Mutating a nanobody against a bacterial metallopeptidase

The target was a metallopeptidase family protein from the Terrabacteria group, and the sequence used may be a single domain of it. The site ran along a helix rich in acidic residues, past two leucines, and on through loops and a short helix to a strand.

Target sequence: MFSPSQITLDDFQELVEEALLTLPDEISSVMDNVAVTVAEHPSAAQRRAVRLKPGQALYGLYQGVPLTRRATNYGMVPPDRITIFMYPMVYNHHTPEAIRRQVRRTVLHEIGHHFGMDEDHLRRLGY

Starting nanobody, 113 residues: QVQLQESGGGLVQAGGSLRLSCAASGNILNAKSAGWYRQAPGKEREFVAAILSRGRTTYADSVKGRFTISRDNAKNTVYLQMNSLKPEDTAVYYCASNLRFYWGQGTQVTVSS

Folding the sequences together gives this model.
């Protein structure tokens, strides 16, 4: 067990990396151009985008730009990204194991919903 | 564009050793962590070893003490040293960049009894 005041963003990055090692192959294969990043808190823009209510925790957020709007090759198209938010996560989950489990769950849900997987499908992937 | 190329697989007798290499194309070390996975016929791909962004290593229980992952950032290459090989280690070995989920084409390792 550790407290939120004892964890650094770098420590949290390692917990996220560990959780990603064992994602089901079906999920890993669709993340080909998806960057996974960490941040301390959701930004104001991110909170508005999901209509986050006061007191609600946001553990992760998938953000992407359809490739069809960039098909002209004007410049590099940034990859889609999932951001995992440290303080919401560590405030509500108090061991490395619990955090890794919640990170895995968060990624499966964000990727699954983005690529059209329902909850039964995600459950079959071992979530 | 990142491409991963595994090499070093082959046929080896039980108790032997092999060293796998995974070279990333390009001159940019963008991978923050790297890993090795394997898939035996009729089985799902399984985790073998990873080296994390800050250099910490982790291993599947079945290979701890026998396999060592390492990275040479100057060569943009990740290695898997496999010692005391067993027939159960027979599989196609894949390297991956786990934060971007890039995979190589795989290299066959066959351990004969």
């Amino acid at each position: 067990m550790f407290s939120p005041s004892q964890i650094t963003l770098d420590d949290f990055q390692e917990l996220v990396e560990e959780a990603l090692l064992t994602l089901p192959d079906e999920i890993s294969s669709v993340m080909d151009n998806v960057a996974v990043t960490v941040a301390e808190h959701p930004s104001a823009a991110q909170r508005r985008a999901v209509r986050l209510k006061p007191g609600q925790a946001l553990y992760g957020l998938y953000q992407g730009v359809p490739l069809t709007r960039r098909a002209t090759n004007y410049g590099m198209v940034p990859p889609d990204r999932i951001t995992i938010f440290m303080y919401p996560m560590v405030y509500n989950h108090h061991t490395p194991e619990a955090i890794r489990r919640q990170v895995r769950r968060t990624v499966l849900h964000e990727i699954g919903h983005h690529f059209g997987m329902d909850e039964d499908h995600l459950r079959r992937l071992g979530y | 564009q990142v491409q991963l190329q595994e090499s070093g697989g082959g046929l080896v007798q039980a108790g032997g050793s092999l060293r796998l290499s995974c070279a990333a194309s390009g001159n940019i070390l963008n991978a923050k962590s790297a890993g090795w996975y394997r898939q035996a016929p009729g089985k799902e791909r399984e985790f073998v070893a990873a080296i994390l962004s800050r250099g910490r290593t982790t291993y599947a229980d079945s290979v701890k003490g026998r396999f060592t992952i390492s990275r040479d950032n100057a060569k943009n290459t990740v290695y898997l040293q496999m010692n005391s090989l067993k027939p159960e280690d027979t599989a196609v070995y894949y390297c991956a960049s786990n934060l971007r989920f890039y995979w190589g084409q795989g290299t066959q390792v066959t351990v004969s009894s």

Every structure and outcome here was computed, and none was measured. Residues are numbered sequentially along each chain, without an antibody numbering scheme.

In the starting model, the nanobody's CDR2 loop faced the acidic helix. Its Arg54 formed a salt bridge with target Asp11, its Arg56 paired with target Glu14 and Glu18, and its Ser53 hydrogen bonded to target Glu17. Binder Phe47 and Ala50 rested against target Leu21. In CDR3, Leu99 met target Glu17, and Phe101 lay against target Leu20 and Met31. Each round mutated the best nanobody so far, called the parent sequence.

Round 1 swapped in S33A and R100Y, and the nanobody ended up a stronger predicted binder. In CDR1, Ala33 settled against target Glu17, which the serine had only grazed. In CDR3, Tyr100 reached target Ala35, whereas the arginine had lacked a steady partner. The added packing may have outweighed two losses, the hydrogen bond from binder Tyr37 to the backbone of target Leu21 and the salt bridge from binder Arg56 to target Glu14. Neither mutation was tested alone, and both were carried forward.

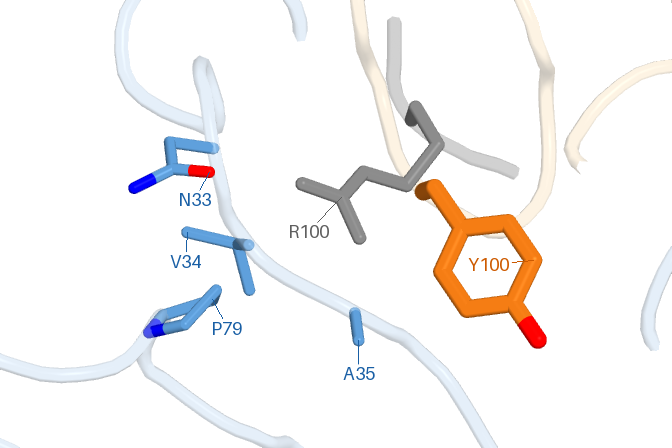
R100Y beside target Asn33, Val34, Ala35 and Pro79, with the old side chain in gray, the new one in orange and target residues in blue. These views use one predicted model apiece and draw its polar contacts as dashes; some don't hold up in repeat predictions, and the text doesn't count them.

Round 2 tried L52I with F101I, and versus the parent sequence this variant was predicted to be the weaker binder. Ile52 touched target Glu14 and Glu17 as well as Glu18, while binder Arg54 came off target Asp10. Phe101 had covered target Leu20, Met31 and Val36, but Ile101 sat on Val34 and Ala35 instead. Leaving that hydrophobic patch may have been costly, though either mutation could have been responsible.

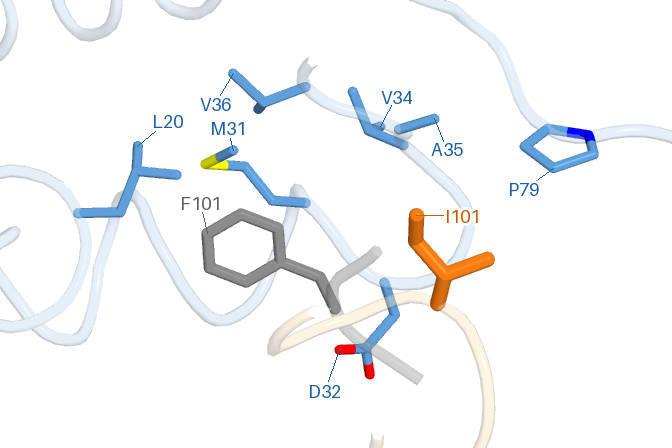
F101I with target Leu20, Met31, Val34, Ala35 and Val36.

Round 3 considered A33K, which lowered the predicted affinity. Lys33 kept the contact with target Glu17 and added a salt bridge to it, and binder Arg56 regained its bridge to target Glu14. These contacts do not explain the result. One possibility is that a long, charged side chain was hard to accommodate where alanine had fitted.

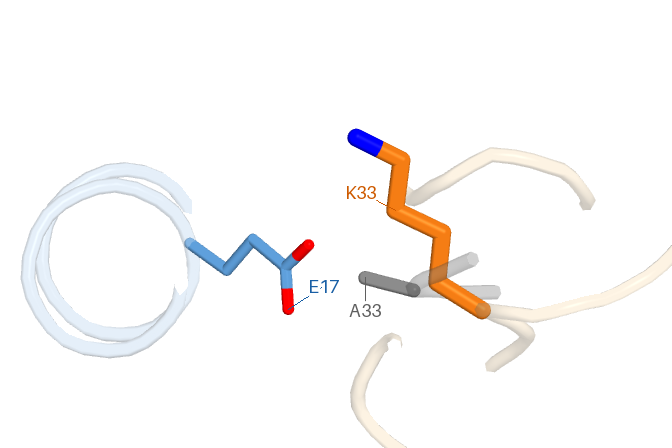
A33K next to target Glu17.

Round 4 gave reason to expect that Y100F made binding neither much stronger nor much weaker. Tyr100 had rested on target Ala35, while Phe100 only skimmed the target from Met31 to Val34. The tyrosine's hydroxyl apparently mattered little at this stage, and the parent sequence kept Tyr100.

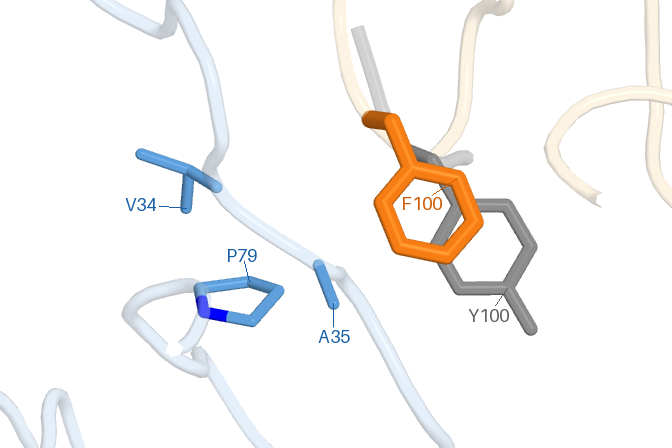
Y100F near target Val34, Ala35 and Pro79.

In round 5 the mutation was F101E, and the prediction was improved binding. Glu101 gave up the phenylalanine's hydrophobic contacts, lay against target Val34, Ala35 and Pro79, and made a main-chain hydrogen bond with Val34. The pose shifted too. The binder's framework residue Arg45 gained a salt bridge with target Asp32 and hydrogen bonds to the backbone of target Ser28 and Ser29.

F101E was carried forward. In this new parent sequence, binder Tyr100 nestled among target Leu20, Leu23, Ser28 and Met31, hydrogen bonded to the Leu20 backbone, and paired its main chain with target Asn33 and Val34. The benefit therefore seems to have come from a wider rearrangement, in which the tyrosine took over much of the vacated patch.

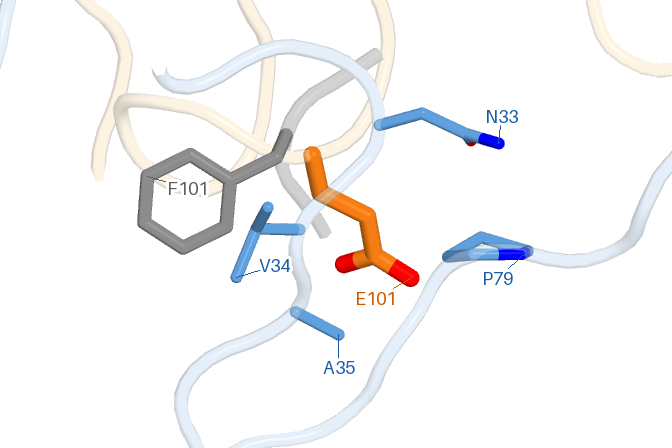
F101E with target Asn33, Val34, Ala35 and Pro79, the old binder superimposed on the new pose.

Round 6 swapped in A50K and R56F, leaving a far weaker predicted binder. The variant could not be placed reliably, so its contacts are unknown. In the parent sequence, Ala50 sat against target Leu21 and Arg56 bridged to target Glu14 and Glu18. Crowding a leucine with lysine and removing a charge partner from two glutamates could each have hurt.

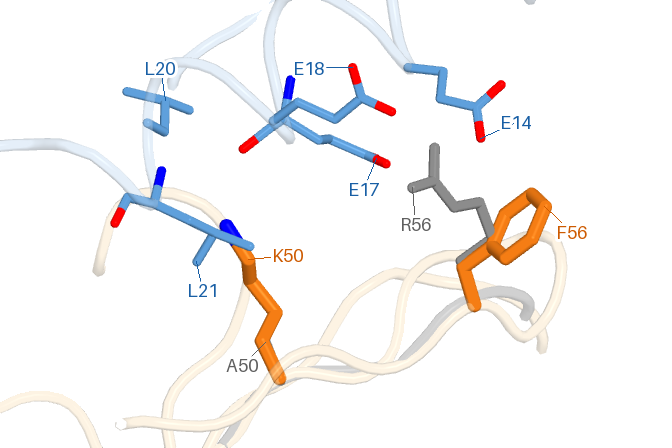
A50K and R56F laid onto the parent's pose, with target Glu14, Glu17, Glu18, Leu20 and Leu21.

Round 7 paired L52S with R56Y, and versus the parent sequence the variant was computed to be much weaker. Again no dependable pose emerged. Binder Leu52 had been only lightly touching the target helix, which casts some suspicion on the loss of Arg56 and its salt bridges, but the two effects were not separated.

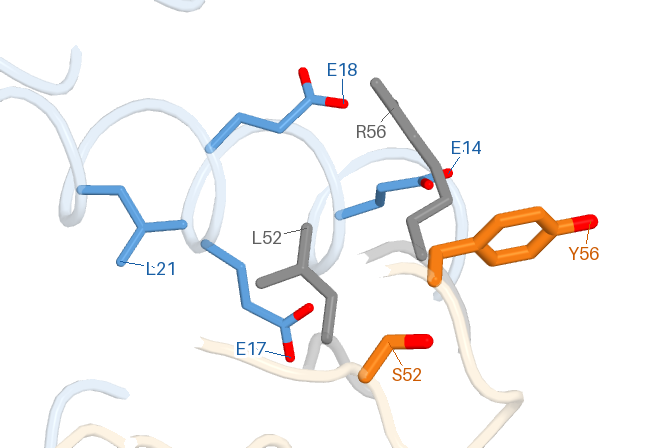
R56Y and L52S laid onto the parent's pose, with target Glu14, Glu17, Glu18 and Leu21.

Round 8 considered E101D, and the modelled affinity fell. Asp101 kept contact with target Ala35 but lost Val34 and Pro79, along with the main-chain hydrogen bond. Aspartate carries the same charge as glutamate and is one carbon shorter, so negative charge alone was apparently not enough. Reach or backbone preference probably counted too.

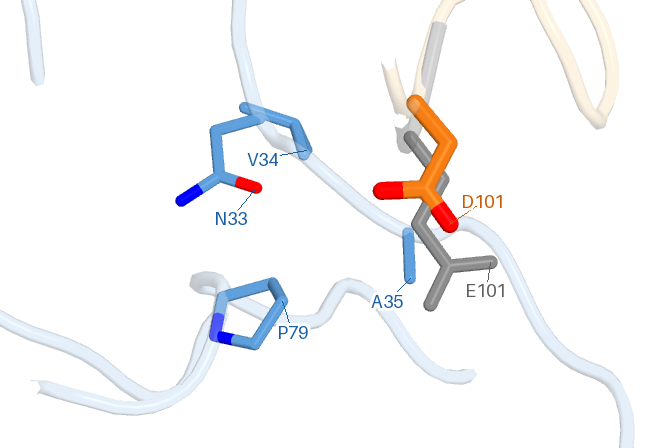
E101D beside target Asn33, Val34, Ala35 and Pro79.

In round 9 there was reason to expect that S53H with Y100L left binding about the same. His53 preserved the serine's hydrogen bonding to target Glu17, added a bond to Asp10 and lay along the helix. Leu100 held on to target Ser28 and Met31 but lacked the tyrosine's other contacts, and binder Arg45 lost its bonds to target Ser28, Ser29 and Asp32. Gains in one loop may have offset losses elsewhere. Neither mutation was kept.

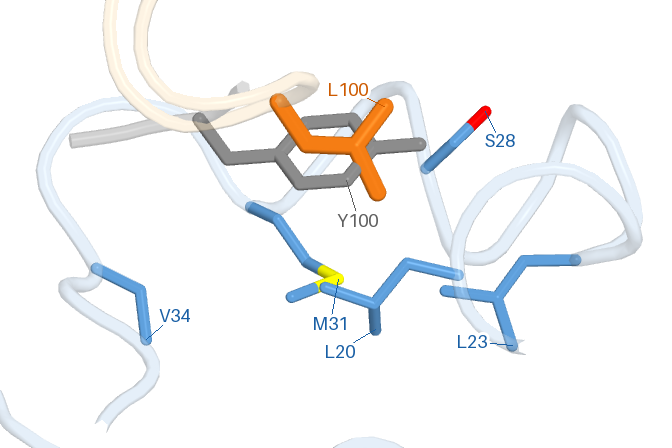
Y100L among target Leu20, Leu23, Ser28, Met31 and Val34.

For round 10 the mutations were L52R and Y100T, and the prediction was greatly weakened binding. There was no trustworthy pose to inspect. Threonine was probably too small to replace the tyrosine between target Leu20 and Met31, and arginine may have fitted poorly at binder position 52 despite the nearby acids.

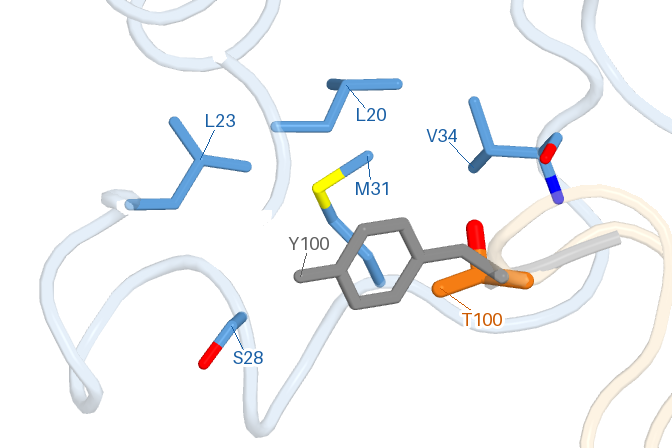
Y100T laid onto the parent's pose, with target Leu20, Leu23, Ser28, Met31 and Val34.

With S53W and R54S swapped in for round 11, the nanobody came out a weaker predicted binder. Trp53 spread over target Asp10 and Glu14 and hydrogen bonded to both, but lost the serine's side-chain bond to Glu17. Ser54 offered a hydrogen bond to target Glu14 in place of the arginine's salt bridges with Asp11 and Glu14. On such an acidic surface, extra packing may have been a poor trade for a positive charge.

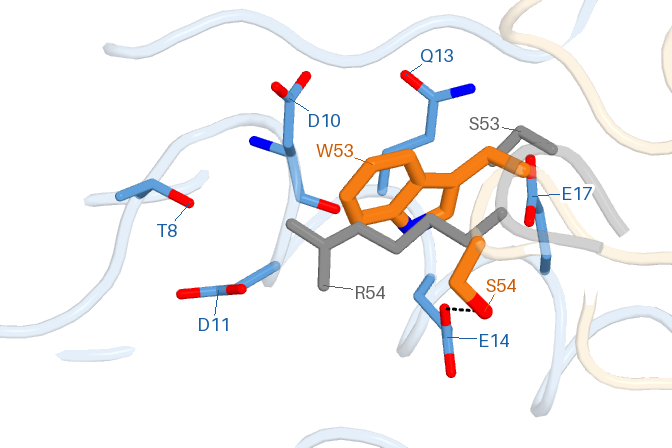
S53W and R54S with target Asp10, Asp11, Gln13, Glu14 and Glu17.

Round 12 combined A31G and T58I, and versus the parent sequence this variant was predicted to be the stronger binder. Thr58 had only brushed target Leu21, whereas Ile58 packed against it, joining binder Phe47, Ala50 and Leu99. Binder Leu52 also gained contact with target Glu14. Better burial of the target leucine is a plausible explanation. Binder position 31 made no lasting contact before or after, although glycine could have helped by changing the shape of CDR1. Both mutations were carried forward.

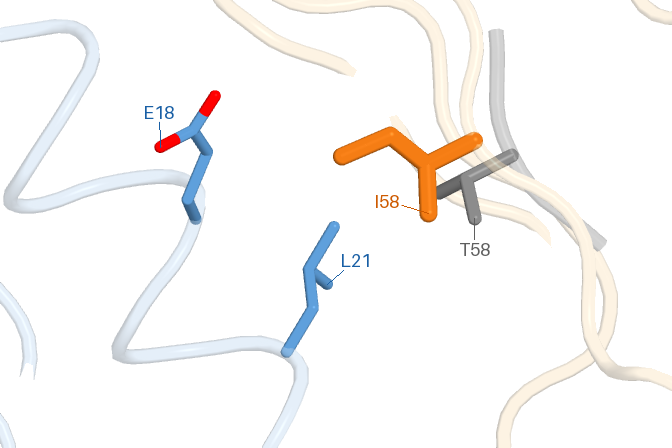
T58I next to target Glu18 and Leu21.

Round 13 considered L29F with R56K, and the predicted affinity was essentially unchanged. Binder position 29 had no steady partner in either form. Lys56 kept the salt bridge to target Glu18 but not the one to Glu14, which binder Leu52 also left. Set beside the aromatic replacements in rounds 6 and 7, this suggests that positive charge at position 56 mattered more than arginine itself, though each variant carried a second mutation. The parent sequence stayed as it was.

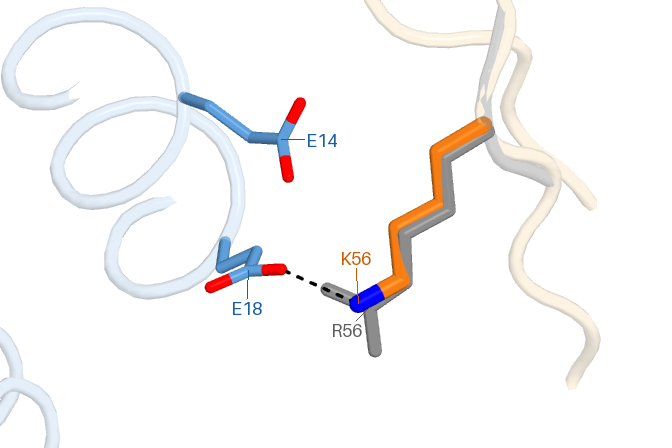
R56K facing target Glu14 and Glu18.

Round 14 gave reason to expect that Y100I made binding weaker. Ile100 still touched target Leu20 and Met31, but lost Leu23, Ser28 and the tyrosine's hydrogen bonds. As in the variant with leucine here, binder Arg45 lost its bonds to target Ser28, Ser29 and Asp32. This single mutation suggests that the rearranged interface needed more than hydrophobicity at position 100, and that tyrosine helped hold the framework in place.

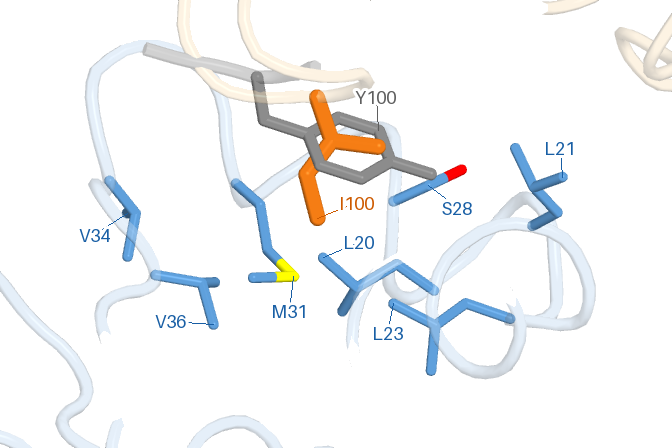
Y100I among target Leu20, Leu23, Ser28, Met31 and Val34.

In round 15 the mutations were A50K and L99V, and the computed verdict was much weaker binding. The variant found no reliable pose. In the parent sequence, Ala50 and Leu99 both touched target Leu21, with Leu99 also reaching Glu17 and Leu20. Both variants containing Lys50 had now fared very badly, making it a likely culprit, though the shorter valine may have contributed.

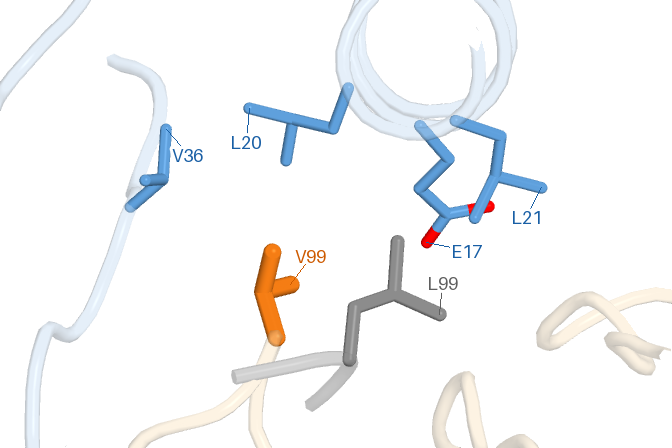
L99V laid onto the parent's pose, with target Glu17, Leu20, Leu21 and Val36.

Round 16 tried L29F with N98G, and the variant was modelled as about as good a binder as the parent sequence. Asn98 had only grazed target Ala35 and Val36, and neither Gly98 nor Phe29 made a steady contact. Both positions seemed peripheral, and the mutations were not kept.

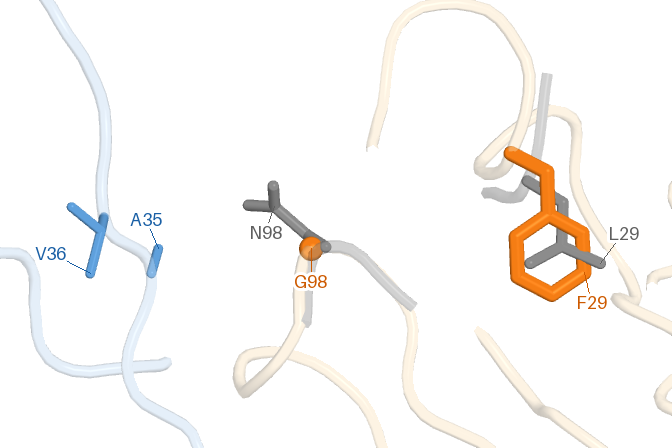
N98G and L29F, with target Ala35 and Val36.

Round 17 considered L52M with N98Q, which sharply lowered the predicted affinity. Met52 stayed on target Glu17 but exchanged Glu14 for Leu21, and Gln98 found no stable partner. Binder Arg45 lost its hold on target Ser29. On the other hand, binder Trp103 gained contacts with target Asp32, and binder Glu46 moved away from the like charge of target Asp25. These mixed changes do not account for so large a drop.

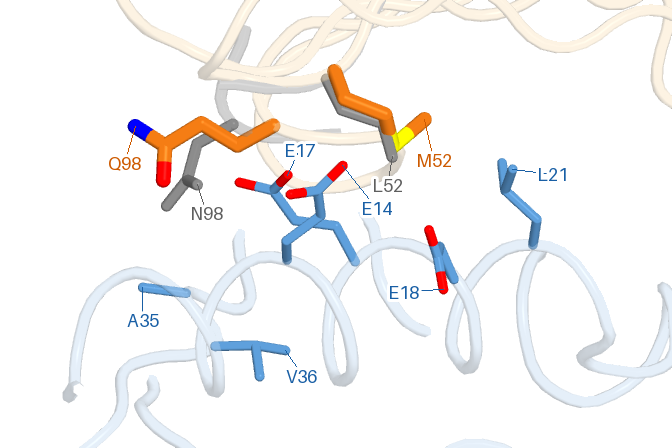
L52M and N98Q with target Glu14, Glu17, Glu18, Leu21, Ala35 and Val36.

In round 18 there was reason to expect that A33G with S53D made binding weaker. Both positions loosened their grip on target Glu17, with Gly33 losing the alanine's packing and Asp53 the serine's hydrogen bonds. Binder Tyr100 also lost its main-chain bond with target Val34. Repulsion between the new aspartate and the acidic helix may have added to the damage.

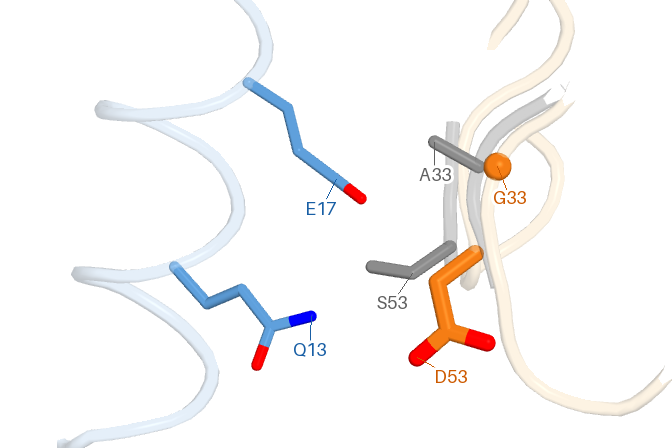
S53D and A33G near target Gln13 and Glu17.

The best design overall was the one from round 12, carrying A31G, S33A, T58I, R100Y and F101E. It was predicted to bind far better than the starting nanobody, with moderate confidence in the modelled interface.

Final sequence: QVQLQESGGGLVQAGGSLRLSCAASGNILNGKAAGWYRQAPGKEREFVAAILSRGRTIYADSVKGRFTISRDNAKNTVYLQMNSLKPEDTAVYYCASNLYEYWGQGTQVTVSS

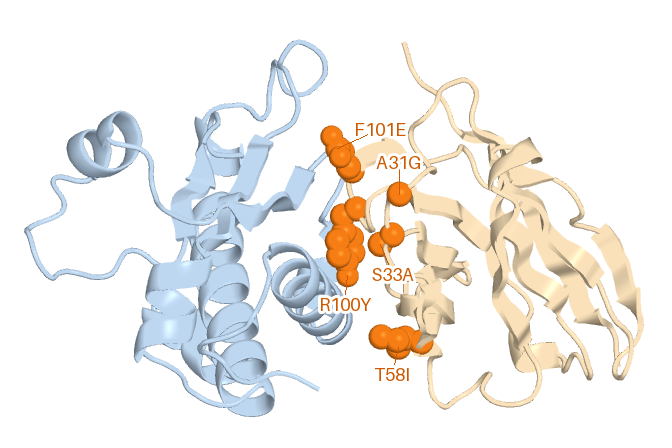
The whole final complex, with the target in pale blue, the binder in pale orange and the side chains that differ from the start as orange spheres.

Along the target's acidic helix, the predictions favored positive charge at binder positions 54 and 56, facing target Asp11, Glu14 and Glu18, with lysine tolerated at 56. Target Glu17 was well served by alanine at binder position 33 and a neutral hydrogen bonder, such as serine, at 53. Around target Leu21, the favored arrangement was a hydrophobic cluster of binder Phe47, Ala50, Ile58 and Leu99. In CDR3, the predictions preferred Tyr100 in the patch around target Leu20 and Met31 and Glu101 against the target strand, a combination that came with binder Arg45 reaching target Asp32.

The predictions argued against lysine at binder position 33, isoleucine at 100 and aspartate at 101. With less certainty, because the mutations came in pairs, they also disfavored lysine at 50, aspartate at 53, aromatic residues at 56, the loss of Arg54 and every replacement tried for Leu52.